How does a small protein grip a surface where greasy leucines lie among histidines, charged groups and exposed backbone? It has to cover the oily patches without stranding polar atoms that would otherwise bond to water. That is the problem posed by this site on a type II restriction endonuclease from Gammaproteobacteria. All structures and binding effects here are computed, and none is measured.

The target sequence: MNKTKGCLIANFATVPNSVSNRRKSRAGKSLELHLEHLFIEHGLRHFSTQAITEGNKKPDFLFPSAGAYHDTEFPVENLRMLAVKTTCKDRWRQILNEADKIHQVHLFTLQEGVSLAQYREMRESGVRLVVPSSLHKKYPEAVRAELMTLGAFIAELTELYADIP

The starting binder, 67 residues forming an acidic tail and two helices: DDDDDDDDDDDAETEIREILIILIDMLEFYLEEAKKRGISPAVLARKIAMLLRFFFRFLKEIEEEAQ

The predicted pose of the binder on its target:
């Protein structure tokens, strides 16, 4: 195959080292980082990333903080966990048991639909889906009423933690 | 890394699509809240401006990485 010098164009490979390192270190987590920026821009600052829970598990987001999660005096019903998966196929089970205190976890996904049977498995496992509104039409009609939008998720948590300094 | 599908944000077009989907969700939410709660045009404009700053920061990062 004839690869020209143009195919080796340094323009695509000569990004500044600091930018390249940030992209590479974030390649598997870019969606999480975008959500983190969105939360901060919208005043939802009550979260922890990279928190470590039981069994050295690392949920993508804990709310309102890792400190609250480990605080026996904090009401468990006010804790939240958000996992992030661009697509979830069978990998959604990986999020189970990442936070033992939280019985219903939220999964943000850009998955263009799941079958009714798969949704029922998720629900029975304690998973609540957070799906951008434009993708709801890709889901079975019976499932759509149970989906949260991202905006609704952010609003719920902002209200939940309004009194936390 | 399990299947790598969840972490495949390796091209700019895919990342732009993902951010646009998020942006549309947030815009629809703010427009719906404005109808339901009657928020002022000034408040709505500020929330939309926040979304646009988020989006333009992302586009600038993409543009800088392409150079």
């Amino acid at each position: 195959m004839n690869k020209t010098k143009g195919c080796l164009i340094a323009n695509f490979a000569t990004v500044p080292n600091s930018v390249s390192n940030r992209r590479k270190s974030r390649a598997g987590k870019s969606l999480e980082l975008h959500l983190e920026h969105l939360f901060i821009e919208h005043g939802l600052r009550h979260f922890s990333t990279q928190a470590i829970t039981e069994g050295n598990k690392k949920p993508d987001f804990l709310f309102p903080s890792a400190g609250a999660y480990h605080d026996t005096e904090f009401p468990v019903e006010n804790l939240r966990m958000l996992a992030v998966k661009t697509t979830c196929k069978d990998r959604w089970r990986q999020i189970l048991n990442e936070a033992d205190k939280i019985h219903q976890v939220h999964l943000f996904t850009l998955q263009e639909g799941v079958s009714l049977a798969q949704y029922r498995e998720m629900r029975e496992s304690g998973v609540r889906l957070v799906v951008p509104s434009s993708l709801h039409k890709k889901y079975p009609e019976a499932v759509r009423a149970e989906l949260m939008t991202l905006g609704a998720f952010i609003a719920e948590l902002t209200e939940l933690y309004a009194d936390i300094p | 890394d399990d299947d790598d599908d969840d972490d495949d944000d390796d091209d700019a077009e895919t990342e732009i699509r993902e951010i646009l989907i998020i942006l549309i969700d947030m815009l629809e939410f703010y427009l719906e809240e404005a109808k339901k709660r009657g928020i002022s045009p000034a408040v709505l404009a500020r929330k939309i401006a926040m979304l646009l700053r988020f989006f333009f920061r992302f586009l600038k990062e993409i543009e800088e990485e392409a150079q």

Substitutions are always in the binder. Each design is built on and compared with the reference, the best design so far.

Q: Do D6E, E18W and F29G favour binding? Tail residue Asp6 has no steady partner. In the first helix, Glu18 touches target Leu110, and Phe29 covers target Gly151, Ala152 and Ala155.

A: They are predicted neither to favour nor to disfavour it. Trp18 spreads across target Ser30, Leu31, His34, Thr86 and Leu110, while Gly29 abandons its patch. The two effects may cancel.

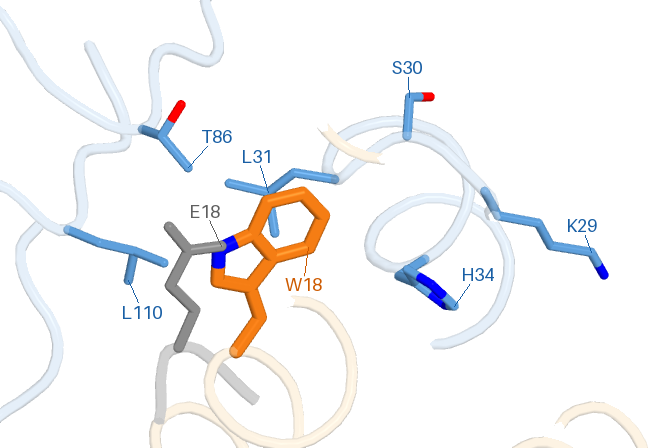
E18W beside target Leu31, His34, Thr86 and Leu110, with the old side chain gray, the new one orange and target residues blue. The close-ups each come from a single predicted structure, whose polar contacts are dashed; the text goes by what most predictions agree on, which may be fewer bonds.

Q: Are D9E, D25Y and F54W a gain or a loss? Asp9 grazes target Arg23. Asp25, in the first helix, hydrogen-bonds to the target backbone at Ser133, Leu150 and Gly151. Phe54, in the second, rests on target His34, His37 and Leu38.

A: A large predicted loss. The binder docks differently, with Tyr25 at target Glu112 and Trp54 at target Leu33 and His34. Tyrosine probably cannot replace a compact carboxylate that accepts backbone hydrogen bonds.

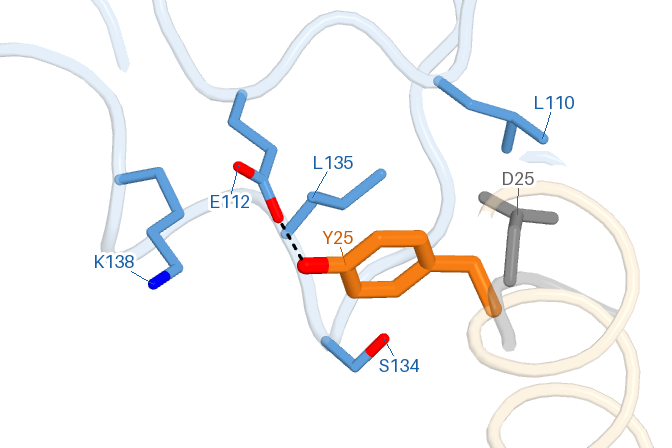
D25Y near target Leu110, Glu112 and Leu135.

Q: What do D7N, D25V, E28Q and E65L do to affinity? Asp7 is free, Asp25 holds the target backbone, Glu28 bonds to target Ser133, and Glu65 brushes target Arg23.

A: They lower it sharply in the model. In a different pose, Gln28 bonds to target Ser134 and Val25 meets target Leu110, Pro132 and Leu135. Valine's side chain cannot hydrogen-bond, a likely cost.

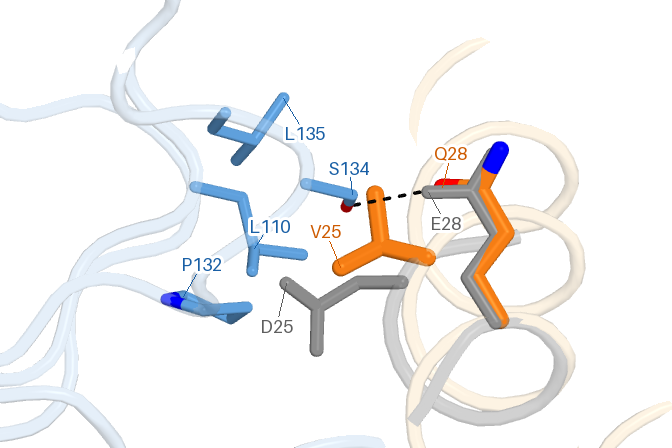
D25V and E28Q near target Pro132, Ser134 and Leu135.

Q: Do D10E, I19M and R37E help or hurt? Of the old residues, only Ile19 has a steady partner, target His34.

A: They are predicted to be neutral. The pose shifts, but Met19 still lies against that histidine, apparently an adequate nonpolar replacement.

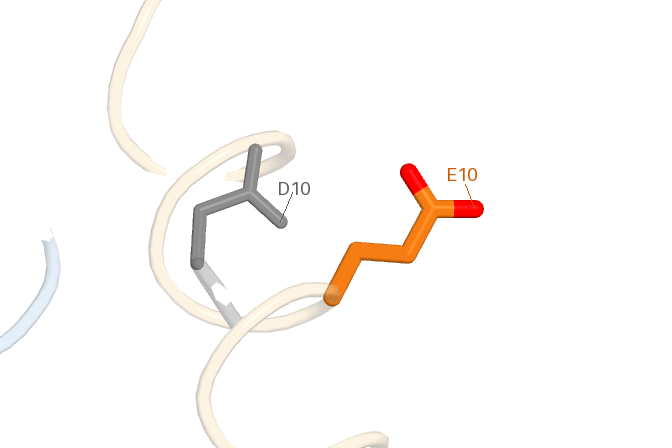
D10E, with no target residue close enough to draw.

Q: Do E18D, L51F and F54N favour binding? Glu18 touches target Leu110, Leu51 touches target His42, and Phe54 covers target His34, His37 and Leu38.

A: They strongly disfavour predicted binding. No reliable pose emerges, so contacts cannot explain it, though trading an aromatic ring for a small amide is a plausible cause.

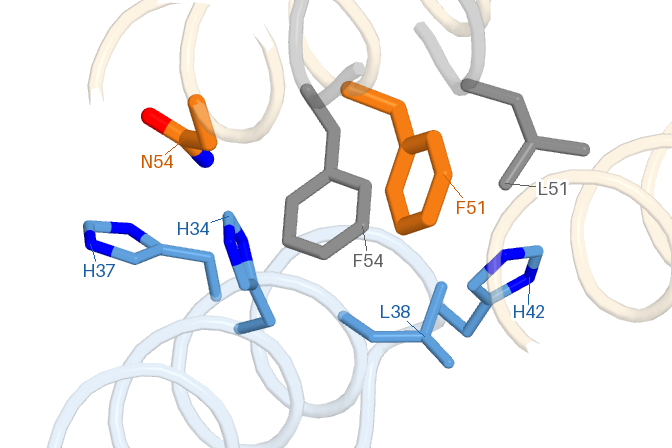
F54N and L51F with target His34, His37, Leu38 and His42.

Q: Are D7N, E15N and E61L a gain or a loss? Asp7 is free, Glu15 in the first helix bonds to target His34, and Glu61 in the second grazes target Arg26.

A: A predicted loss. Asn7 finds target Thr86, but Asn15 and Leu61 have no steady partners. Asparagine may be too short to reach the histidine.

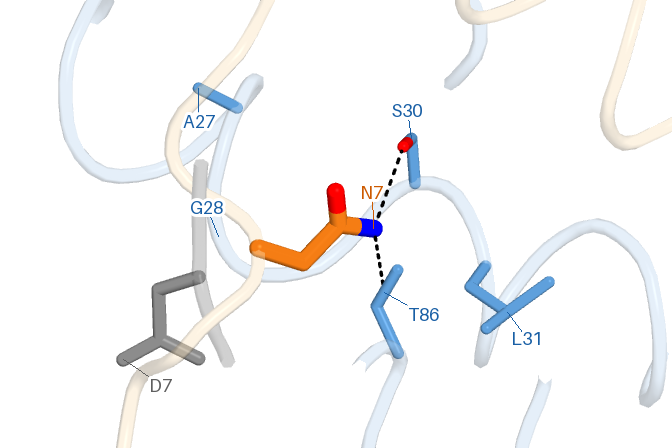
D7N near target Ala27, Ser30 and Thr86.

Q: What do D9E, D10E, T14R and E18W do to affinity? Asp9 skims target Arg23, Asp10 and Thr14 are unengaged, and Glu18 touches target Leu110.

A: They raise predicted affinity, and this design becomes the reference. Trp18 again covers target Ser30, Leu31, His34, Thr86 and Leu110, and the shifted binder pairs Glu61 with target Lys29. The broad ring plausibly buries more surface, this time with Phe29 intact, although its effect is not isolated.

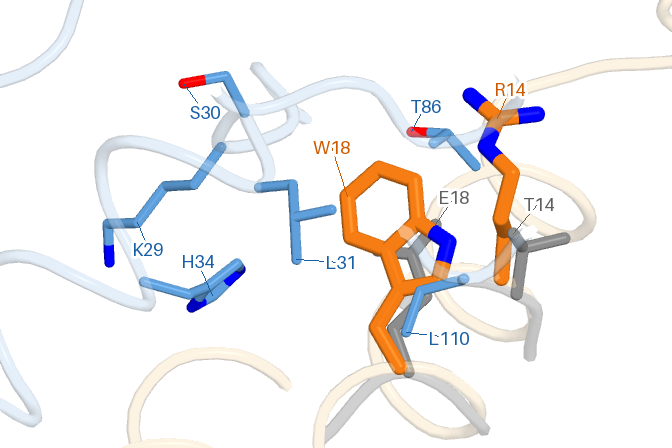
E18W and T14R, with target Leu31, His34, Thr86 and Leu110.

Q: Do E13V, R57K and E63Y help or hurt? Glu13 and Glu63 lack partners, while Arg57, in the second helix, forms a salt bridge with target Glu41.

A: They hurt, by prediction. None of the new residues holds the target, and the binder shifts. Losing the salt bridge may contribute.

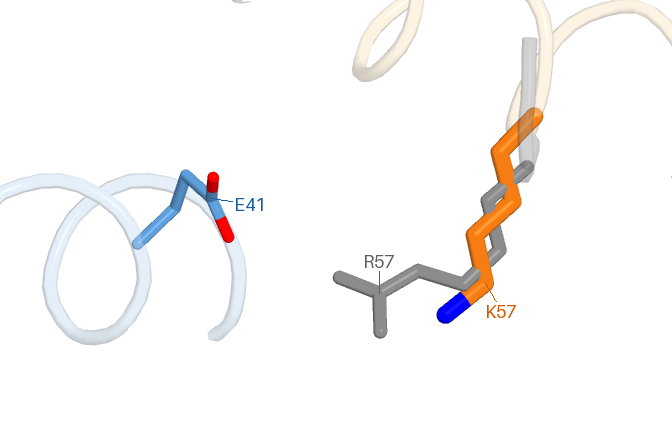
R57K beside target Glu41.

Q: Do E9V, E13K, E15K and M50Q favour binding? Glu9 and Glu13 are free, and Met50 skims target Glu41 and His42. Glu15 now pairs with target Arg26 and bonds to target His34 and the Lys29 backbone.

A: They disfavour it in the model. Lys15 merely brushes target Ser30, and Trp18 slips off target Ser30 and His34. Lysine cannot accept those hydrogen bonds, and nearby positive charges may repel it.

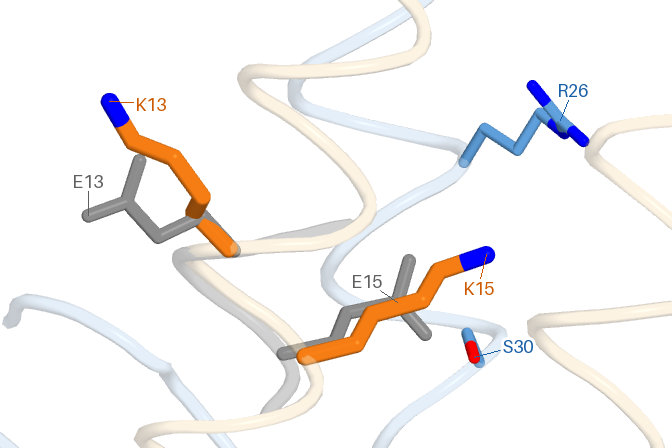
E15K and E13K, with target Arg26 and Ser30.

Q: Are A12L, E15M and E61V a gain or a loss? Ala12 is unengaged, Glu15 has those same polar partners, and Glu61 pairs with target Lys29.

A: A heavy predicted loss. Met15 leans on target Ser30 and His34, while Leu12 and Val61 hold nothing. Stripping polar links from both helices probably costs more than this packing returns.

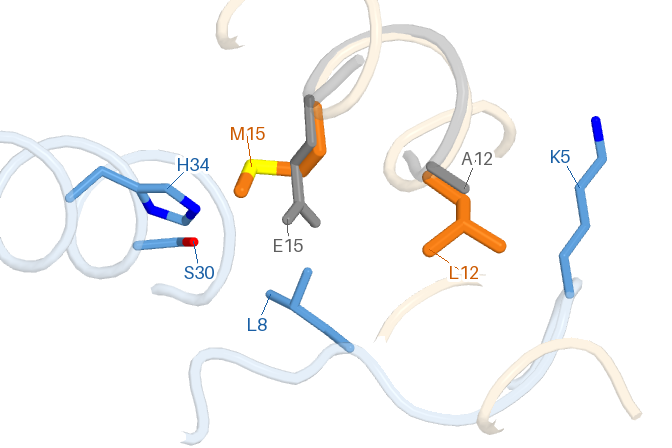
E15M and A12L, with target Leu8, Ser30 and His34.

Q: What do E13K, I19L and E63L do to affinity? Both glutamates are free, and Ile19 lies against target His34.

A: They lower computed affinity. Leu19 keeps the histidine, but the binder moves and Glu15 loses its bond to the target Lys29 backbone. The contacts do not reveal which substitution is responsible.

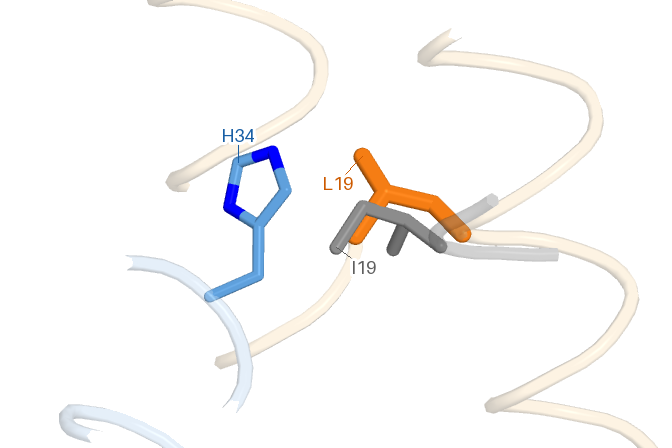
I19L beside target His34.

Q: Do D25W, E28Y, F54Y and E61Q help or hurt? Asp25 holds the target backbone, Glu28 bonds to target Ser133, Phe54 covers target His37, Leu38 and Glu41, and Glu61 pairs with target Lys29.

A: They are expected to hurt. In a different pose, Trp25 reaches target Leu31, Phe108 and Leu110, Tyr54 bonds to target His37, and Tyr28 is idle. Even extensive nonpolar contact seems a poor trade for the lost polar bonds.

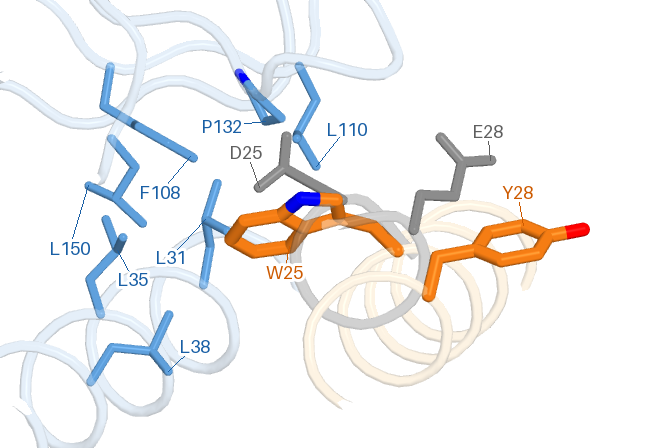
D25W and E28Y, with target Leu31, Phe108, Leu110 and Pro132.

Q: Do E15Q, I39L and F58R favour binding? Glu15 engages target Arg26, Lys29 and His34, Ile39 sits free between the helices, and Phe58, in the second helix, touches target His34.

A: They favour predicted binding, giving a new reference. Gln15 keeps only the His34 bond, so a negative charge there appears dispensable. Arg58 packs against and hydrogen-bonds to target His34 and His37. Its long chain and polar tip may suit histidines, though the three substitutions share the credit.

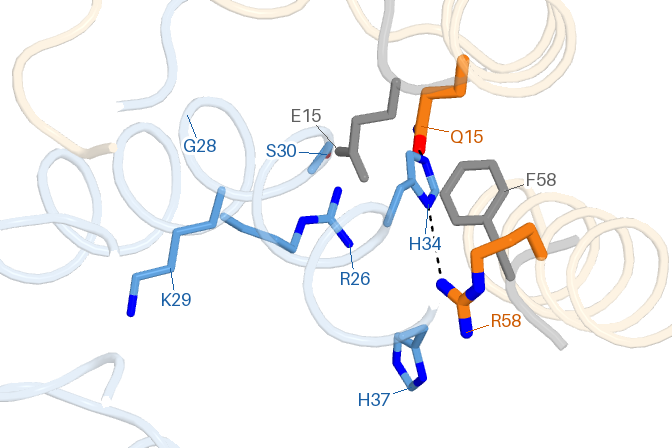
E15Q and F58R, with target Arg26, Lys29, His34 and His37.

Q: Are I24H, D25V and M26Y a gain or a loss? Ile24 skims target Ser133 and Ser134, Asp25 holds the target backbone, and Met26 nestles among target Leu38, His42, Leu150, Gly151 and Ile154.

A: A loss in the model. Val25 retains only target Pro132, and Tyr26 swings toward target Phe12 and His34. Both the backbone bonds and the methionine's flexible fit are probably missed.

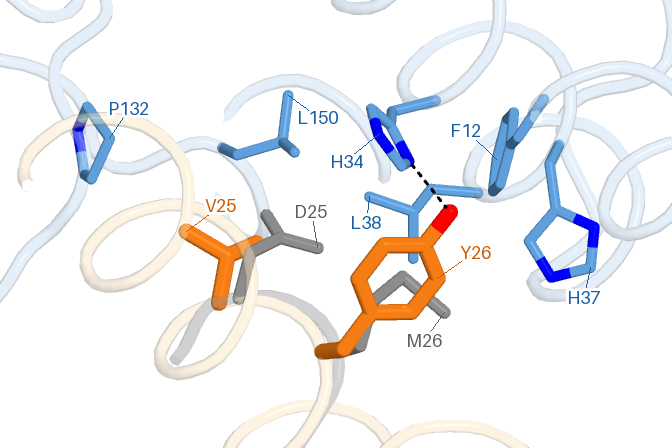
M26Y and D25V, with target Phe12, His34, Leu38 and Pro132.

Q: What do E9N, E10I and F54S do to affinity? Glu9 is free, Glu10 touches target Ala27, and Phe54 covers target His37, Leu38 and Glu41.

A: They lower predicted affinity. Ser54 bonds to target Glu41 but is too small to replace the ring, and Arg58 loses target His37. The missing packing is a likely cause.

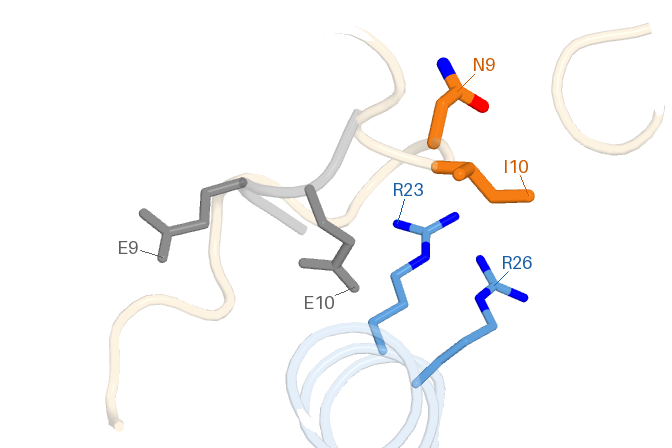
E9N and E10I near target Arg23 and Arg26.

Q: Do D3Q, L51F and R53Q help or hurt? Asp3 grazes target Arg91, Leu51 skims target Leu38 and His42, and Arg53 pairs with target Glu41.

A: They hurt computed binding. Gln53 loses the salt bridge. Phe51 presses on target Leu38 and His42, while binder Met26 and Tyr30 lose their packing on that histidine, which suggests crowding.

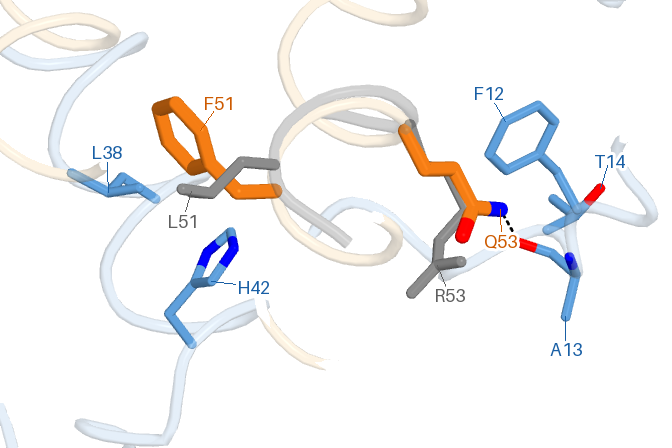
L51F and R53Q, with target Phe12, Leu38 and His42.

Q: Do D2S, D6E, F29A and M50P favour binding? Asp2 is free, Asp6 now bonds to target Thr86, Phe29 covers target Gly151, Ala152 and Ala155, and Met50 touches target Glu41 and His42.

A: They are predicted to disfavour it. Glu6 loses its bond, Ala29 reaches only target Gly151, and Pro50 hardly meets target His42. Proline may also distort the second helix.

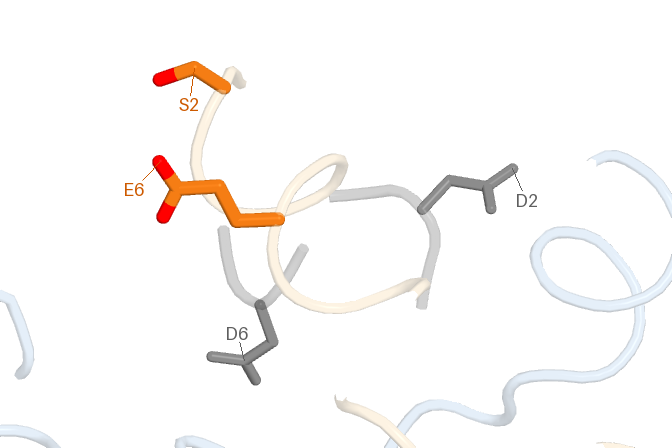
D6E and D2S, with no target residue close enough to draw.

Q: Are D3N, D7E, E10D and R57K a gain or a loss? Asp3 grazes target Arg91, Asp7 is free, Glu10 touches target Ala27, and Arg57 pairs with target Glu41.

A: Neither; the prediction is a wash. The tail's light contacts rearrange, and this time Lys57 keeps the salt bridge, suggesting that the pairing matters more than which residue supplies it.

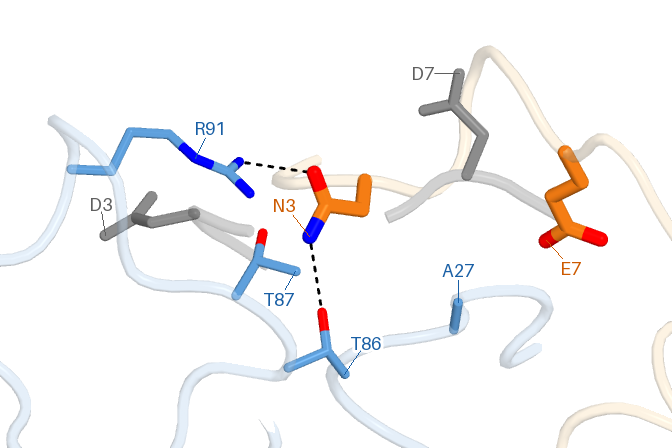
D3N and D7E near target Ala27, Thr86 and Arg91.

The best design overall carries D9E, D10E, T14R and E18W together with E15Q, I39L and F58R, and its interface is confidently predicted.

Its sequence: DDDDDDDDEEDAERQIRWILIILIDMLEFYLEEAKKRGLSPAVLARKIAMLLRFFFRRLKEIEEEAQ

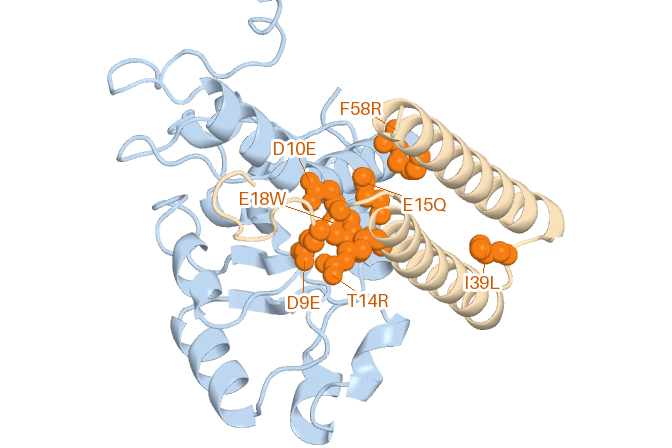
The final complex, with the target pale blue, the binder pale orange and side chains that differ from the start as orange spheres.

What does this target want? On the binder's first helix, the predictions favour Asp25 against the backbone of target Ser133, Leu150 and Gly151, flanked by nonpolar packing: Trp18 on target Leu31 and Leu110, Met26 by target Leu38 and Ile154, and Phe29 over target Gly151, Ala152 and Ala155. Position 15 suits a polar side chain long enough to reach target His34.

On the second helix, they favour Phe54 over target His37 and Leu38, Arg58 at target His34 and His37, and positive charges at 53 and 57 facing target Glu41. The acidic tail, which reaches target Arg91, tolerates some conservative changes.

Since substitutions always come in groups, the warnings are inferences too: avoid nonpolar or aromatic residues at 25, small polar ones at 54, extra bulk at 51, proline at 50, and lysine, methionine or asparagine at 15.